Researcher: The target is a bacterial YgiT-type zinc finger domain-containing protein, and the binder is an antibody Fv.

Target sequence: MICDVCGQGNARIRFLSRSYGKGETLLVIENVPVVSCPDCGESYLTAETLHQIDRIKRERKTLSVERPVEVATFA

Starting design: VH: QVQLVQSGAEVKKPGASVKVSCKASGYEFTKYYMEWVRQAPRQGLEWMGEIGPKRGTTRLNQKFKDRVTMTRDTSTSTVYMELSSLRSEDTAVYYCARYDEWGGFAYWGQGTLVTVSS VL: DIVMTQTPLSLSVTPGQPASISCRSSQSLFLDNGGDGLYWYLHKPGQPPQLLIYEIKIRFSGVPDRFSGSGSGTDFTLKISRVEAEDVGVYYCMQDNEDSATFGGGTKVEIK

This is the structural model for those sequences.
Amino acid sequence: MICDVCGQGNARIRFLSRSYGKGETLLVIENVPVVSCPDCGESYLTAETLHQIDRIKRERKTLSVERPVEVATFA
Amino acid sequence: QVQLVQSGAEVKKPGASVKVSCKASGYEFTKYYMEWVRQAPRQGLEWMGEIGPKRGTTRLNQKFKDRVTMTRDTSTSTVYMELSSLRSEDTAVYYCARYDEWGGFAYWGQGTLVTVSS
Amino acid sequence: DIVMTQTPLSLSVTPGQPASISCRSSQSLFLDNGGDGLYWYLHKPGQPPQLLIYEIKIRFSGVPDRFSGSGSGTDFTLKISRVEAEDVGVYYCMQDNEDSATFGGGTKVEIK
């Protein structure tokens, strides 16, 4: 696909887990499609992906599942 | 209403310490990190560090790490920033600010002027 | 530390005209595992700073839609489509993706 940063046609979608917020409000969104370009090295989210992330944030109580998470603090 | 109320202005001599308080109200105190930012006269904003009030976990700007201590008191919903071994270049307005749910420093205290002079 | 460089240092704008402020980071602000990204603050005279934009382009609650953010990687822009008298102050970009949060040097916006 065409890279929005450099204009080359070699961009690809990677699916990543991304974290939003921190501490007690942390949200992890899995399988976020990330556009990555091997030619210029840039990565970005499309406008559609950003809109979907915003919707998940607004509706986190209905679109998210709570899971226990072990947290270790590096001293 | 989220409200952050800081302690009053301080005048200190070089080598002394100052402890600035930031009392929070209008939200669940332990839910959000508290940030400390300062601004010296005619200078930009400088991040000093943060504290997570539930566990007391801190992240400090390396520039200050040997001189700054951040603590909190959950029973009074208050965060403290103590800066030791004061120098004249530490003269600044010190702000507390709350980290927002999705990032950024959304709510700020009124600022505390600390003046370090002989 | 990530260095944030703002241009211009100051900007005089006729009321109702657009303004544009650039912020460049010394390294890419995109992180695979997510992060807080790029923020914009306004520091008006006699007031504490206020958050305008988080995550590069999302307006904080109550911020007028004449403010917009854009950019990616190392290059970011804050635009004010029509500057009003209440927009006077110093604008700061900030990143908070790694060891330390860092602010840009500031851009003073004033009315001419």

How does the design sit?

Modeller: The structures and binding effects are predictions, not measurements, and may be mistaken. Numbering is sequential along each chain; binder residues carry VH or VL, and unprefixed residues are the target's.

The heavy chain meets a target loop, where VH Glu35 and VH Glu50 form salt bridges with Lys22. The first light-chain loop lies against the target's strands, while VH Trp102 and VL Glu55 reach a helix at Lys57.

Researcher: The first round puts tyrosine in place of both VH Glu35 and VH Trp102, and tryptophan in place of VL Gly34. The glutamate pairs with Lys22, the old tryptophan contacts Tyr20, Leu27, Lys57 and Arg60, and the glycine grazes Arg18 and Ser19. Better binder or worse?

Modeller: Far worse, by prediction, with no reliable placement. Losing a salt bridge may contribute, but the substitutions cannot be separated.

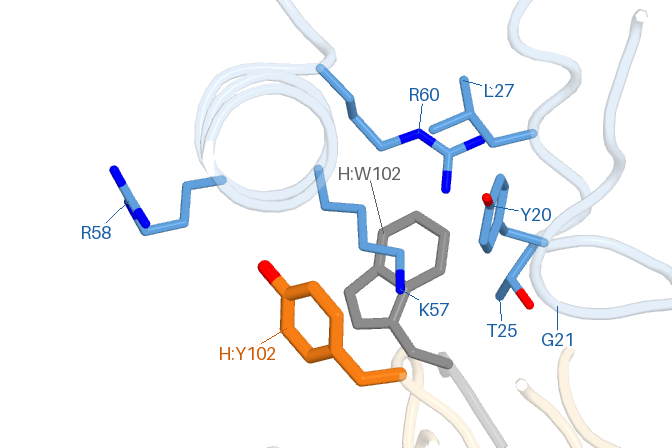
Tyrosine (orange) in place of VH Trp102 (gray), laid onto the earlier pose, with target residues including Tyr20, Lys57 and Arg60 in blue. Dashes in these pictures mark polar contacts in a single prediction; the text follows the consensus of the predictions, so the two can differ.

Researcher: How would you categorise arginine in place of VH Lys31, which rests against Thr25?

Modeller: Affinity-neutral in the model, so the starting design stays. Arginine keeps that contact and hydrogen-bonds to the Glu24 backbone, but nearby Arg60 may repel it enough to cancel any gain.

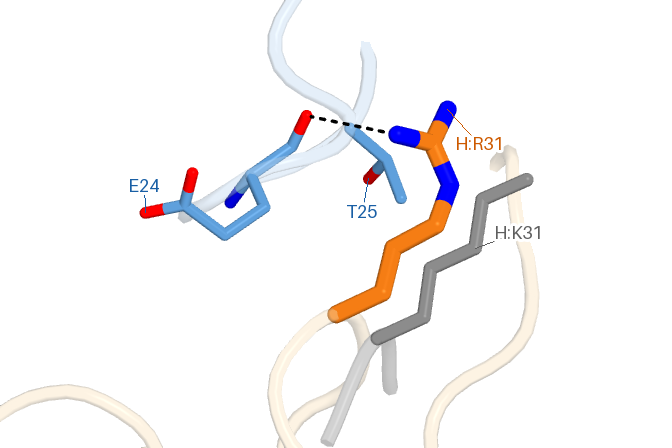
Arginine in place of VH Lys31, with target Glu24 and Thr25.

Researcher: Take phenylalanine in place of VH Arg55, isoleucine in place of VL Phe30 and histidine in place of VL Gly35. The arginine has no stable contact, VL Phe30 nestles among Arg18, Val34, Ser43, Tyr44 and Leu45, and the glycine brushes Ser19. Would switching improve our hit?

Modeller: No, a large predicted setback, with the binding position uncertain. Disturbing the broad contact of VL Phe30 is one plausible cause.

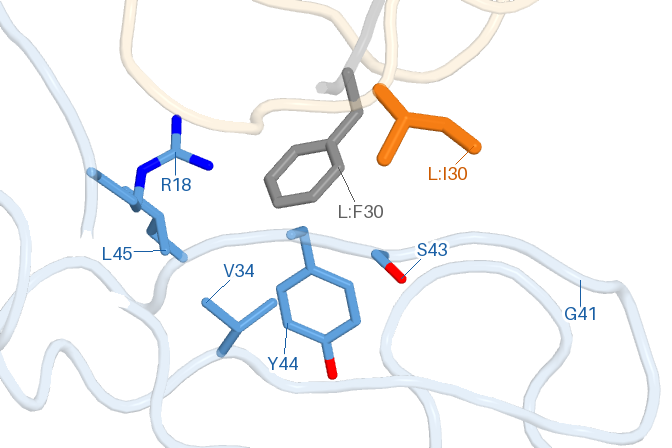
Isoleucine in place of VL Phe30, laid onto the earlier pose, with target Val34, Tyr44 and Leu45.

Researcher: VL Asp32 pairs with Arg14 and touches Leu16, while VL Asn33 bonds backbone to backbone with Ser19. True or false: isoleucine and glutamine in their respective places change binding very little.

Modeller: False; predicted binding deteriorates. Glutamine preserves the backbone bond, but isoleucine only skims Ser17 and Arg18, making the lost salt bridge the likelier cause.

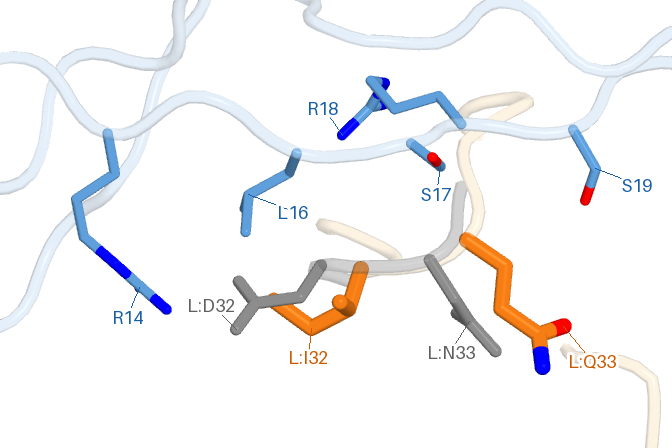
Isoleucine in place of VL Asp32 and glutamine in place of VL Asn33, with target Arg14, Leu16 and Ser19.

Researcher: Now tyrosine in place of VH Lys31, serine in place of VH Tyr99 and glutamate in place of VL Phe30. The originals touch Thr25, Lys22 and the Tyr44 patch, respectively. Is the binder better or worse?

Modeller: Much worse in the prediction, which settles on no clear arrangement. A charge probably suits that largely hydrophobic patch poorly, though the other substitutions may share the blame.

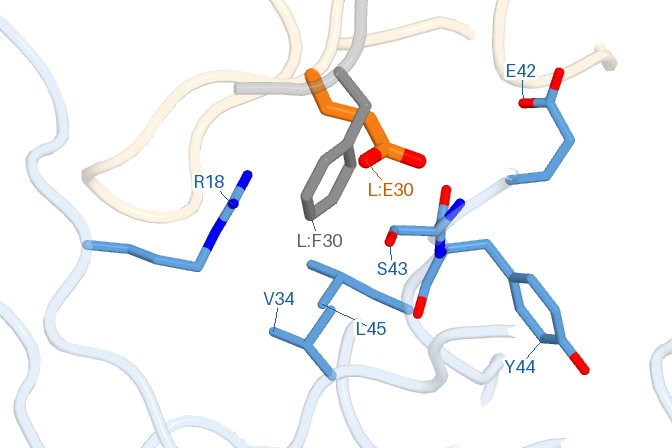
Glutamate in place of VL Phe30, laid onto the earlier pose, with target Val34, Tyr44 and Leu45.

Researcher: Categorise isoleucine in place of VH Trp102, which lies against Tyr20, Leu27, Lys57 and Arg60.

Modeller: Affinity-enhancing, as computed, and this becomes the best design so far. The isoleucine's backbone hydrogen-bonds to Lys57. VL Asp36 gains a salt bridge to that lysine, and VL Gly35 a backbone bond with Ser19. Removing the bulky ring may let the neighbouring loops settle closer.

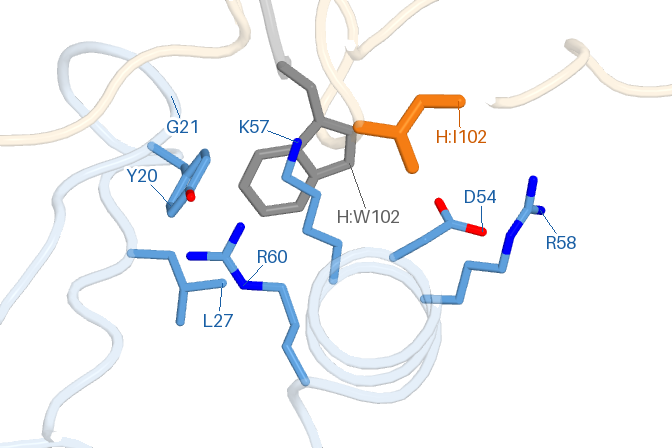
Isoleucine in place of VH Trp102, with target Tyr20, Lys57, Arg58 and Arg60.

Researcher: Would proline in place of VL Asp36, that new partner of Lys57, improve our hit?

Modeller: No, the model shows a severe setback. Proline touches Leu50 but cannot pair with Lys57, and VL Asp32 loses Arg14 and Leu16. Both the missing charge and proline's constrained backbone could matter.

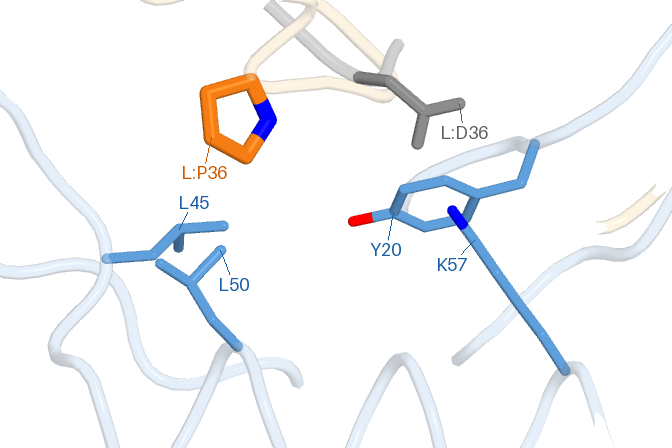
Proline in place of VL Asp36, with target Leu50 and Lys57.

Researcher: True or false: asparagine in place of VH Tyr99, which lies against Lys22, changes little.

Modeller: False; computed binding deteriorates sharply, leaving no trustworthy complex. The ring probably supports the lysine's hydrocarbon stem in a way a short polar side chain cannot.

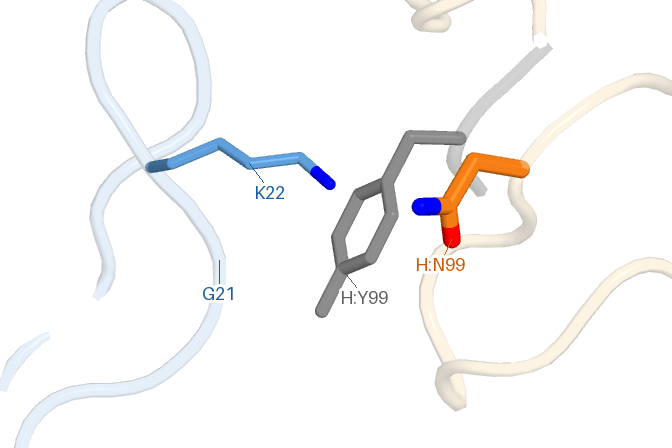
Asparagine in place of VH Tyr99, with target Gly21 and Lys22.

Researcher: Consider leucine in place of VH Glu101, which touches Thr25, and tyrosine in place of VL Gly34, whose backbone now bonds to Arg18. Better or worse?

Modeller: A far worse binder is predicted. Leucine merely grazes Lys57, while tyrosine meets Ser19, Tyr20 and the Gly21 backbone. VH Lys31 and VH Tyr32 both lose Thr25, suggesting a heavy-chain shift that either substitution could cause.

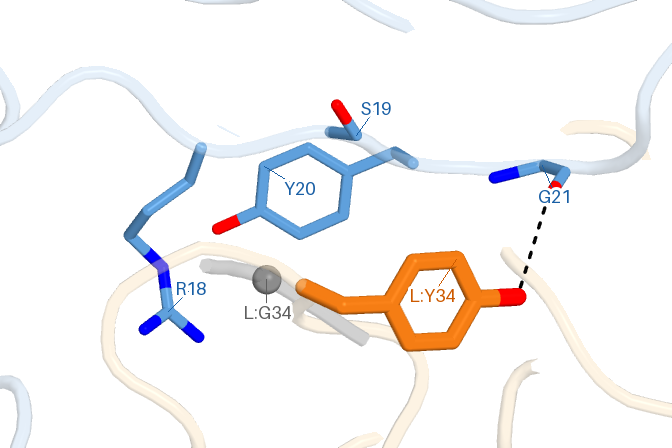
Tyrosine in place of VL Gly34, with target Ser19, Tyr20 and Gly21.

Researcher: Which category fits threonine in place of VH Tyr32, another contact for Thr25?

Modeller: Strongly affinity-reducing, by prediction. Threonine makes no lasting target contact, probably because it lacks the ring's reach.

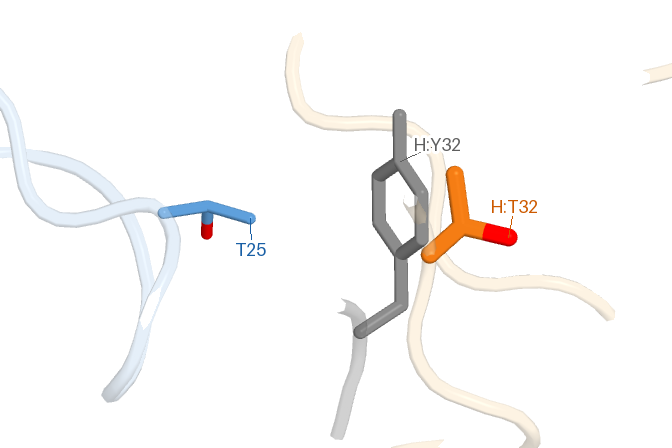
Threonine in place of VH Tyr32, with target Thr25.

Researcher: This round has serine in place of VL Leu31, tyrosine in place of VL Gly34 and isoleucine in place of VL Lys57. The first two originals bond to Arg18 through their backbones; the lysine touches Ala47 and Leu50. Would switching help?

Modeller: Yes, a predicted improvement, and all three carry forward. Serine keeps the backbone bond, tyrosine rests on Ser19, and isoleucine extends the helix contact to His51. A nonpolar side chain plausibly suits that helix face, though no substitution earns sole credit. The tyrosine is tolerated here, which casts suspicion on the earlier leucine in place of VH Glu101.

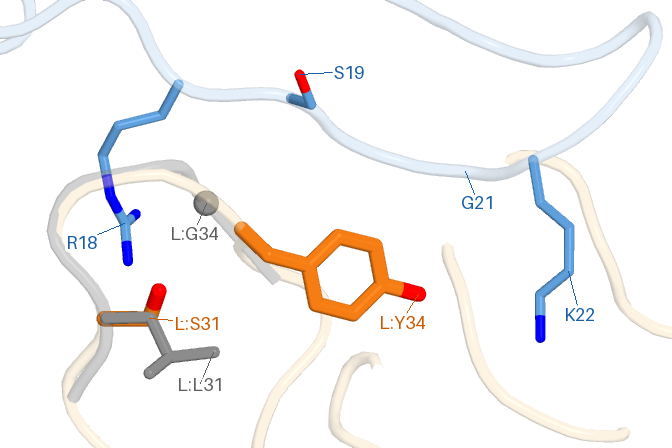
Tyrosine in place of VL Gly34 and serine in place of VL Leu31, with target Arg18 and Ser19.

Researcher: True or false: aspartate in place of VH Tyr33, which leans on Lys22, makes little difference.

Modeller: True in the model, so the tyrosine stays. Aspartate hardly reaches Lys22, suggesting that this ring is dispensable or that the negative charge compensates.

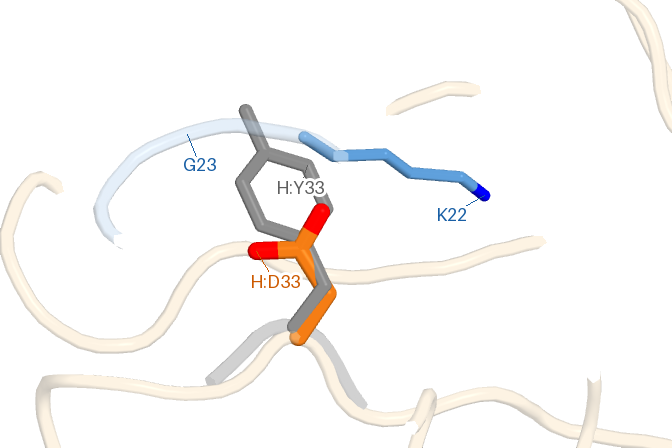
Aspartate in place of VH Tyr33, with target Lys22 and Gly23.

Researcher: Combine that aspartate with phenylalanine in place of VH Tyr32, beside Thr25. Better or worse?

Modeller: Neither; predicted binding stays comparable, and the pair is not kept. Aspartate again just brushes Lys22, while phenylalanine holds Thr25, so the ring there seems to matter more than the hydroxyl.

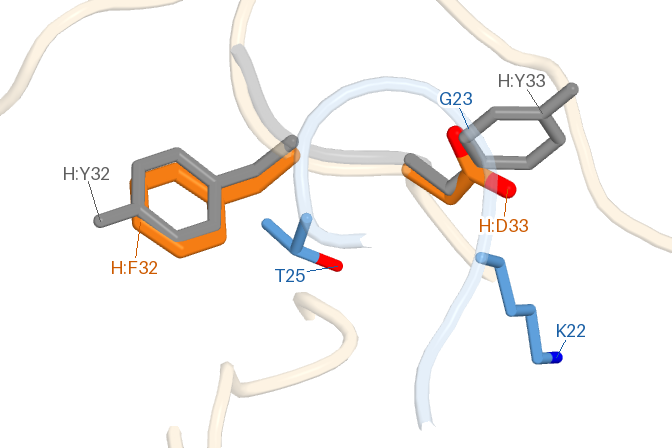
Aspartate in place of VH Tyr33 and phenylalanine in place of VH Tyr32, with target Lys22 and Thr25.

Researcher: Categorise asparagine in place of VH Lys31, phenylalanine in place of VH Tyr32 and glutamate in place of VL Asp32. The lysine touches Glu24 and Thr25, the tyrosine Thr25, and the aspartate Arg14 and Leu16.

Modeller: Affinity-reducing, as modelled. Glutamate retains the aspartate's contacts, but asparagine scarcely meets Thr25 and phenylalanine now loses it. A looser hold on that loop is the likely cost.

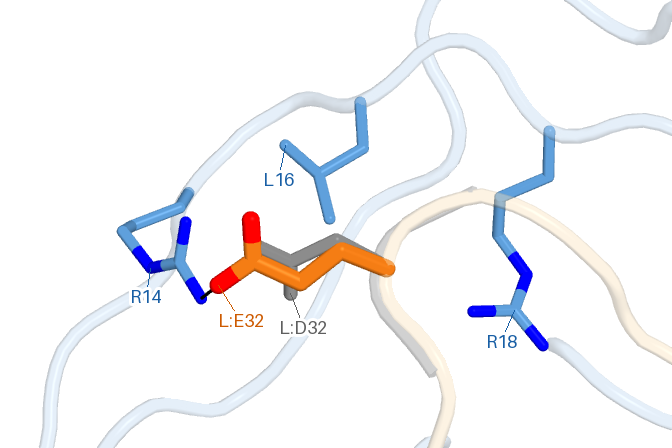
Glutamate in place of VL Asp32, with target Arg14 and Leu16.

Researcher: Would isoleucine in place of VL Tyr34, which sits on Ser19, improve on the best design so far?

Modeller: No, it is predicted to be a lateral change, and tyrosine remains. Isoleucine only skims Arg18 and Ser19, so the ring's packing probably adds little.

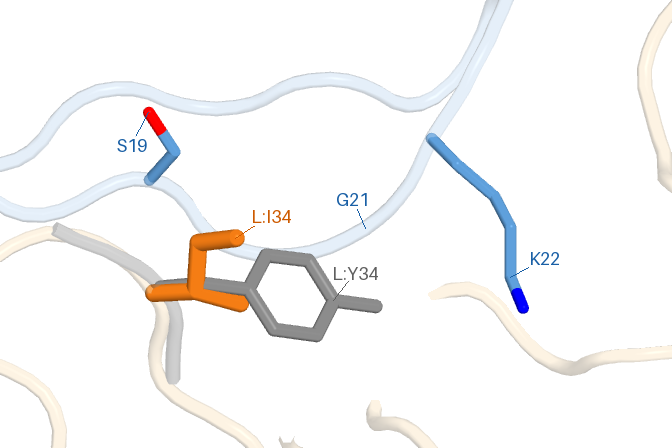
Isoleucine in place of VL Tyr34, with target Ser19, Gly21 and Lys22.

Researcher: VH Gly52 has no regular target contact, and VH Ile102 now rests against Arg58. True or false: aspartate and leucine in their respective places change binding very little.

Modeller: False; predicted binding improves, and both are kept. Leucine lies against Lys57 and Arg58, with a backbone hydrogen bond to Lys57. Its shape may fit the helix better, but the aspartate, though without a steady contact, could help indirectly.

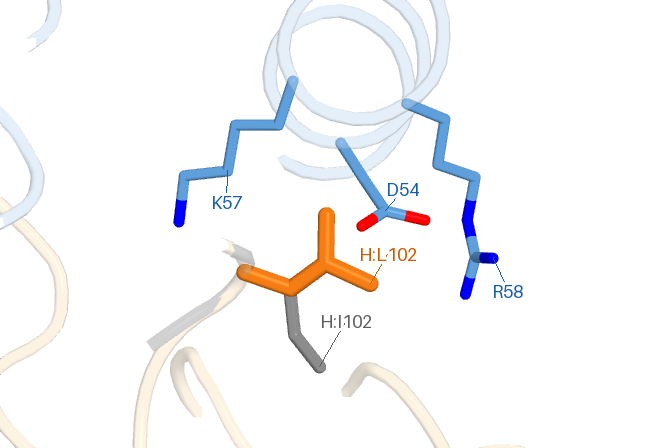
Leucine in place of VH Ile102, with target Asp54, Lys57 and Arg58.

Researcher: Take glutamate in place of VH Tyr33, leucine in place of VH Arg55 and glutamine in place of framework residue VL Tyr54. The first original touches Lys22 and Gly23, the second now pairs with Glu24, and the third hydrogen-bonds to Asp54 and Arg58. Better or worse?

Modeller: Worse, by prediction. Glutamate still touches Lys22, but leucine loses Glu24 and glutamine only grazes Arg58. The missing salt bridge and hydrogen bonds may both contribute.

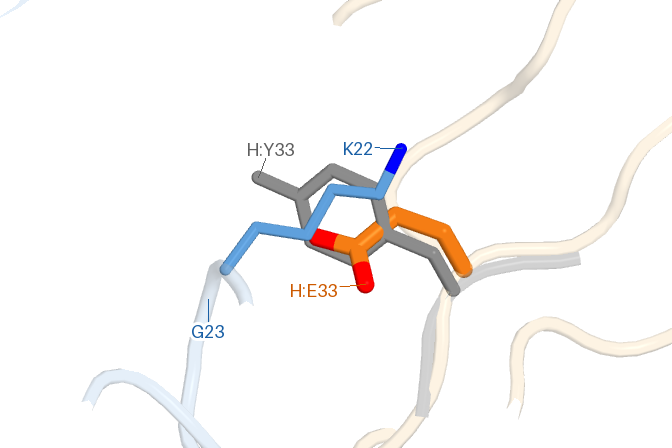
Glutamate in place of VH Tyr33, with target Lys22 and Gly23.

Researcher: Categorise methionine in place of VL Phe30, which contacts Val34, Ser43, Tyr44 and Leu45, together with arginine in place of VL Tyr34, on Ser19.

Modeller: Affinity-reducing in the prediction. Methionine gains Arg18 but loses Tyr44, while arginine touches Tyr20 and hydrogen-bonds with Arg18 and Gly21. Losing the aromatic contact with Tyr44 may outweigh those gains, although neither substitution is isolated.

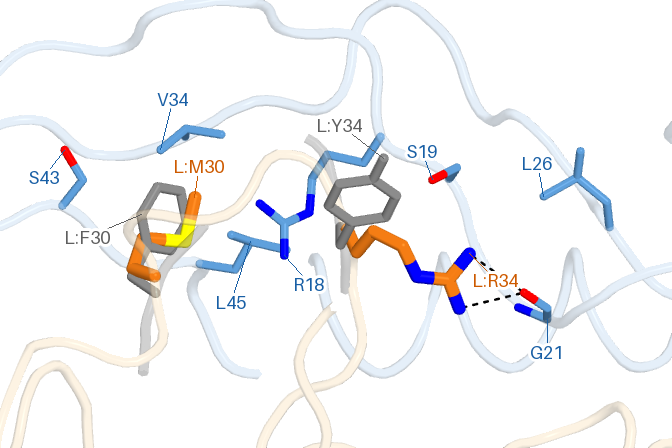
Methionine in place of VL Phe30 and arginine in place of VL Tyr34, with target Arg18, Gly21, Val34 and Leu45.

Researcher: Which design is best overall?

Modeller: The one with aspartate in place of VH Gly52, leucine in place of VH Trp102, serine in place of VL Leu31, tyrosine in place of VL Gly34 and isoleucine in place of VL Lys57. It is predicted to bind far better than the start, with a confidently modelled interface.

Its sequence: VH: QVQLVQSGAEVKKPGASVKVSCKASGYEFTKYYMEWVRQAPRQGLEWMGEIDPKRGTTRLNQKFKDRVTMTRDTSTSTVYMELSSLRSEDTAVYYCARYDELGGFAYWGQGTLVTVSS VL: DIVMTQTPLSLSVTPGQPASISCRSSQSLFSDNYGDGLYWYLHKPGQPPQLLIYEIIIRFSGVPDRFSGSGSGTDFTLKISRVEAEDVGVYYCMQDNEDSATFGGGTKVEIK

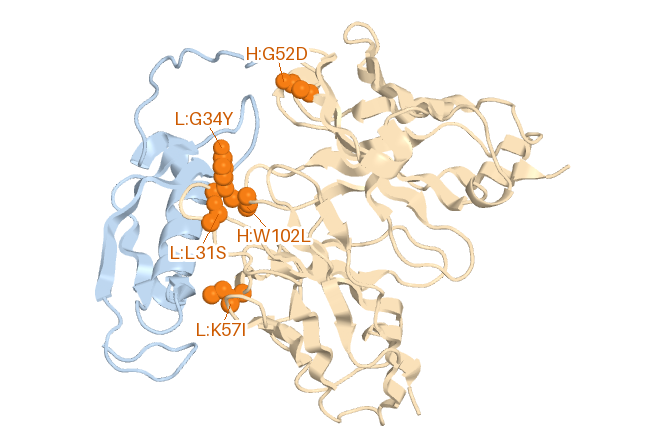
The whole final complex, with the target pale blue, the binder pale orange and side chains that differ from the start as orange spheres.

Researcher: What does this target want from a binder?

Modeller: At the target's loop, the predictions favor acids around Lys22, supplied by VH Glu35, VH Glu50 and VL Asp96, with aromatic rings at VH Tyr99 and VH Tyr32. Along the strands, they favor the ring of VL Phe30, an acid at VL position 32 for Arg14, and backbone pairing with Ser19. At the helix, they favor VL Asp36 opposite Lys57 and an aliphatic side chain at VH position 102, probably helped by nonpolar VL Ile57 and the hydrogen bonds of VL Tyr54.

VH position 33 and VL position 34 tolerate some variation. The predictions argue against trading VH Tyr32 or VH Tyr99 for small polar residues and against proline in place of VL Asp36. Less certainly, because those substitutions come in groups, they discourage replacing VL Phe30 or VH Glu101, or removing the salt bridges to Arg14, Lys22 and Glu24.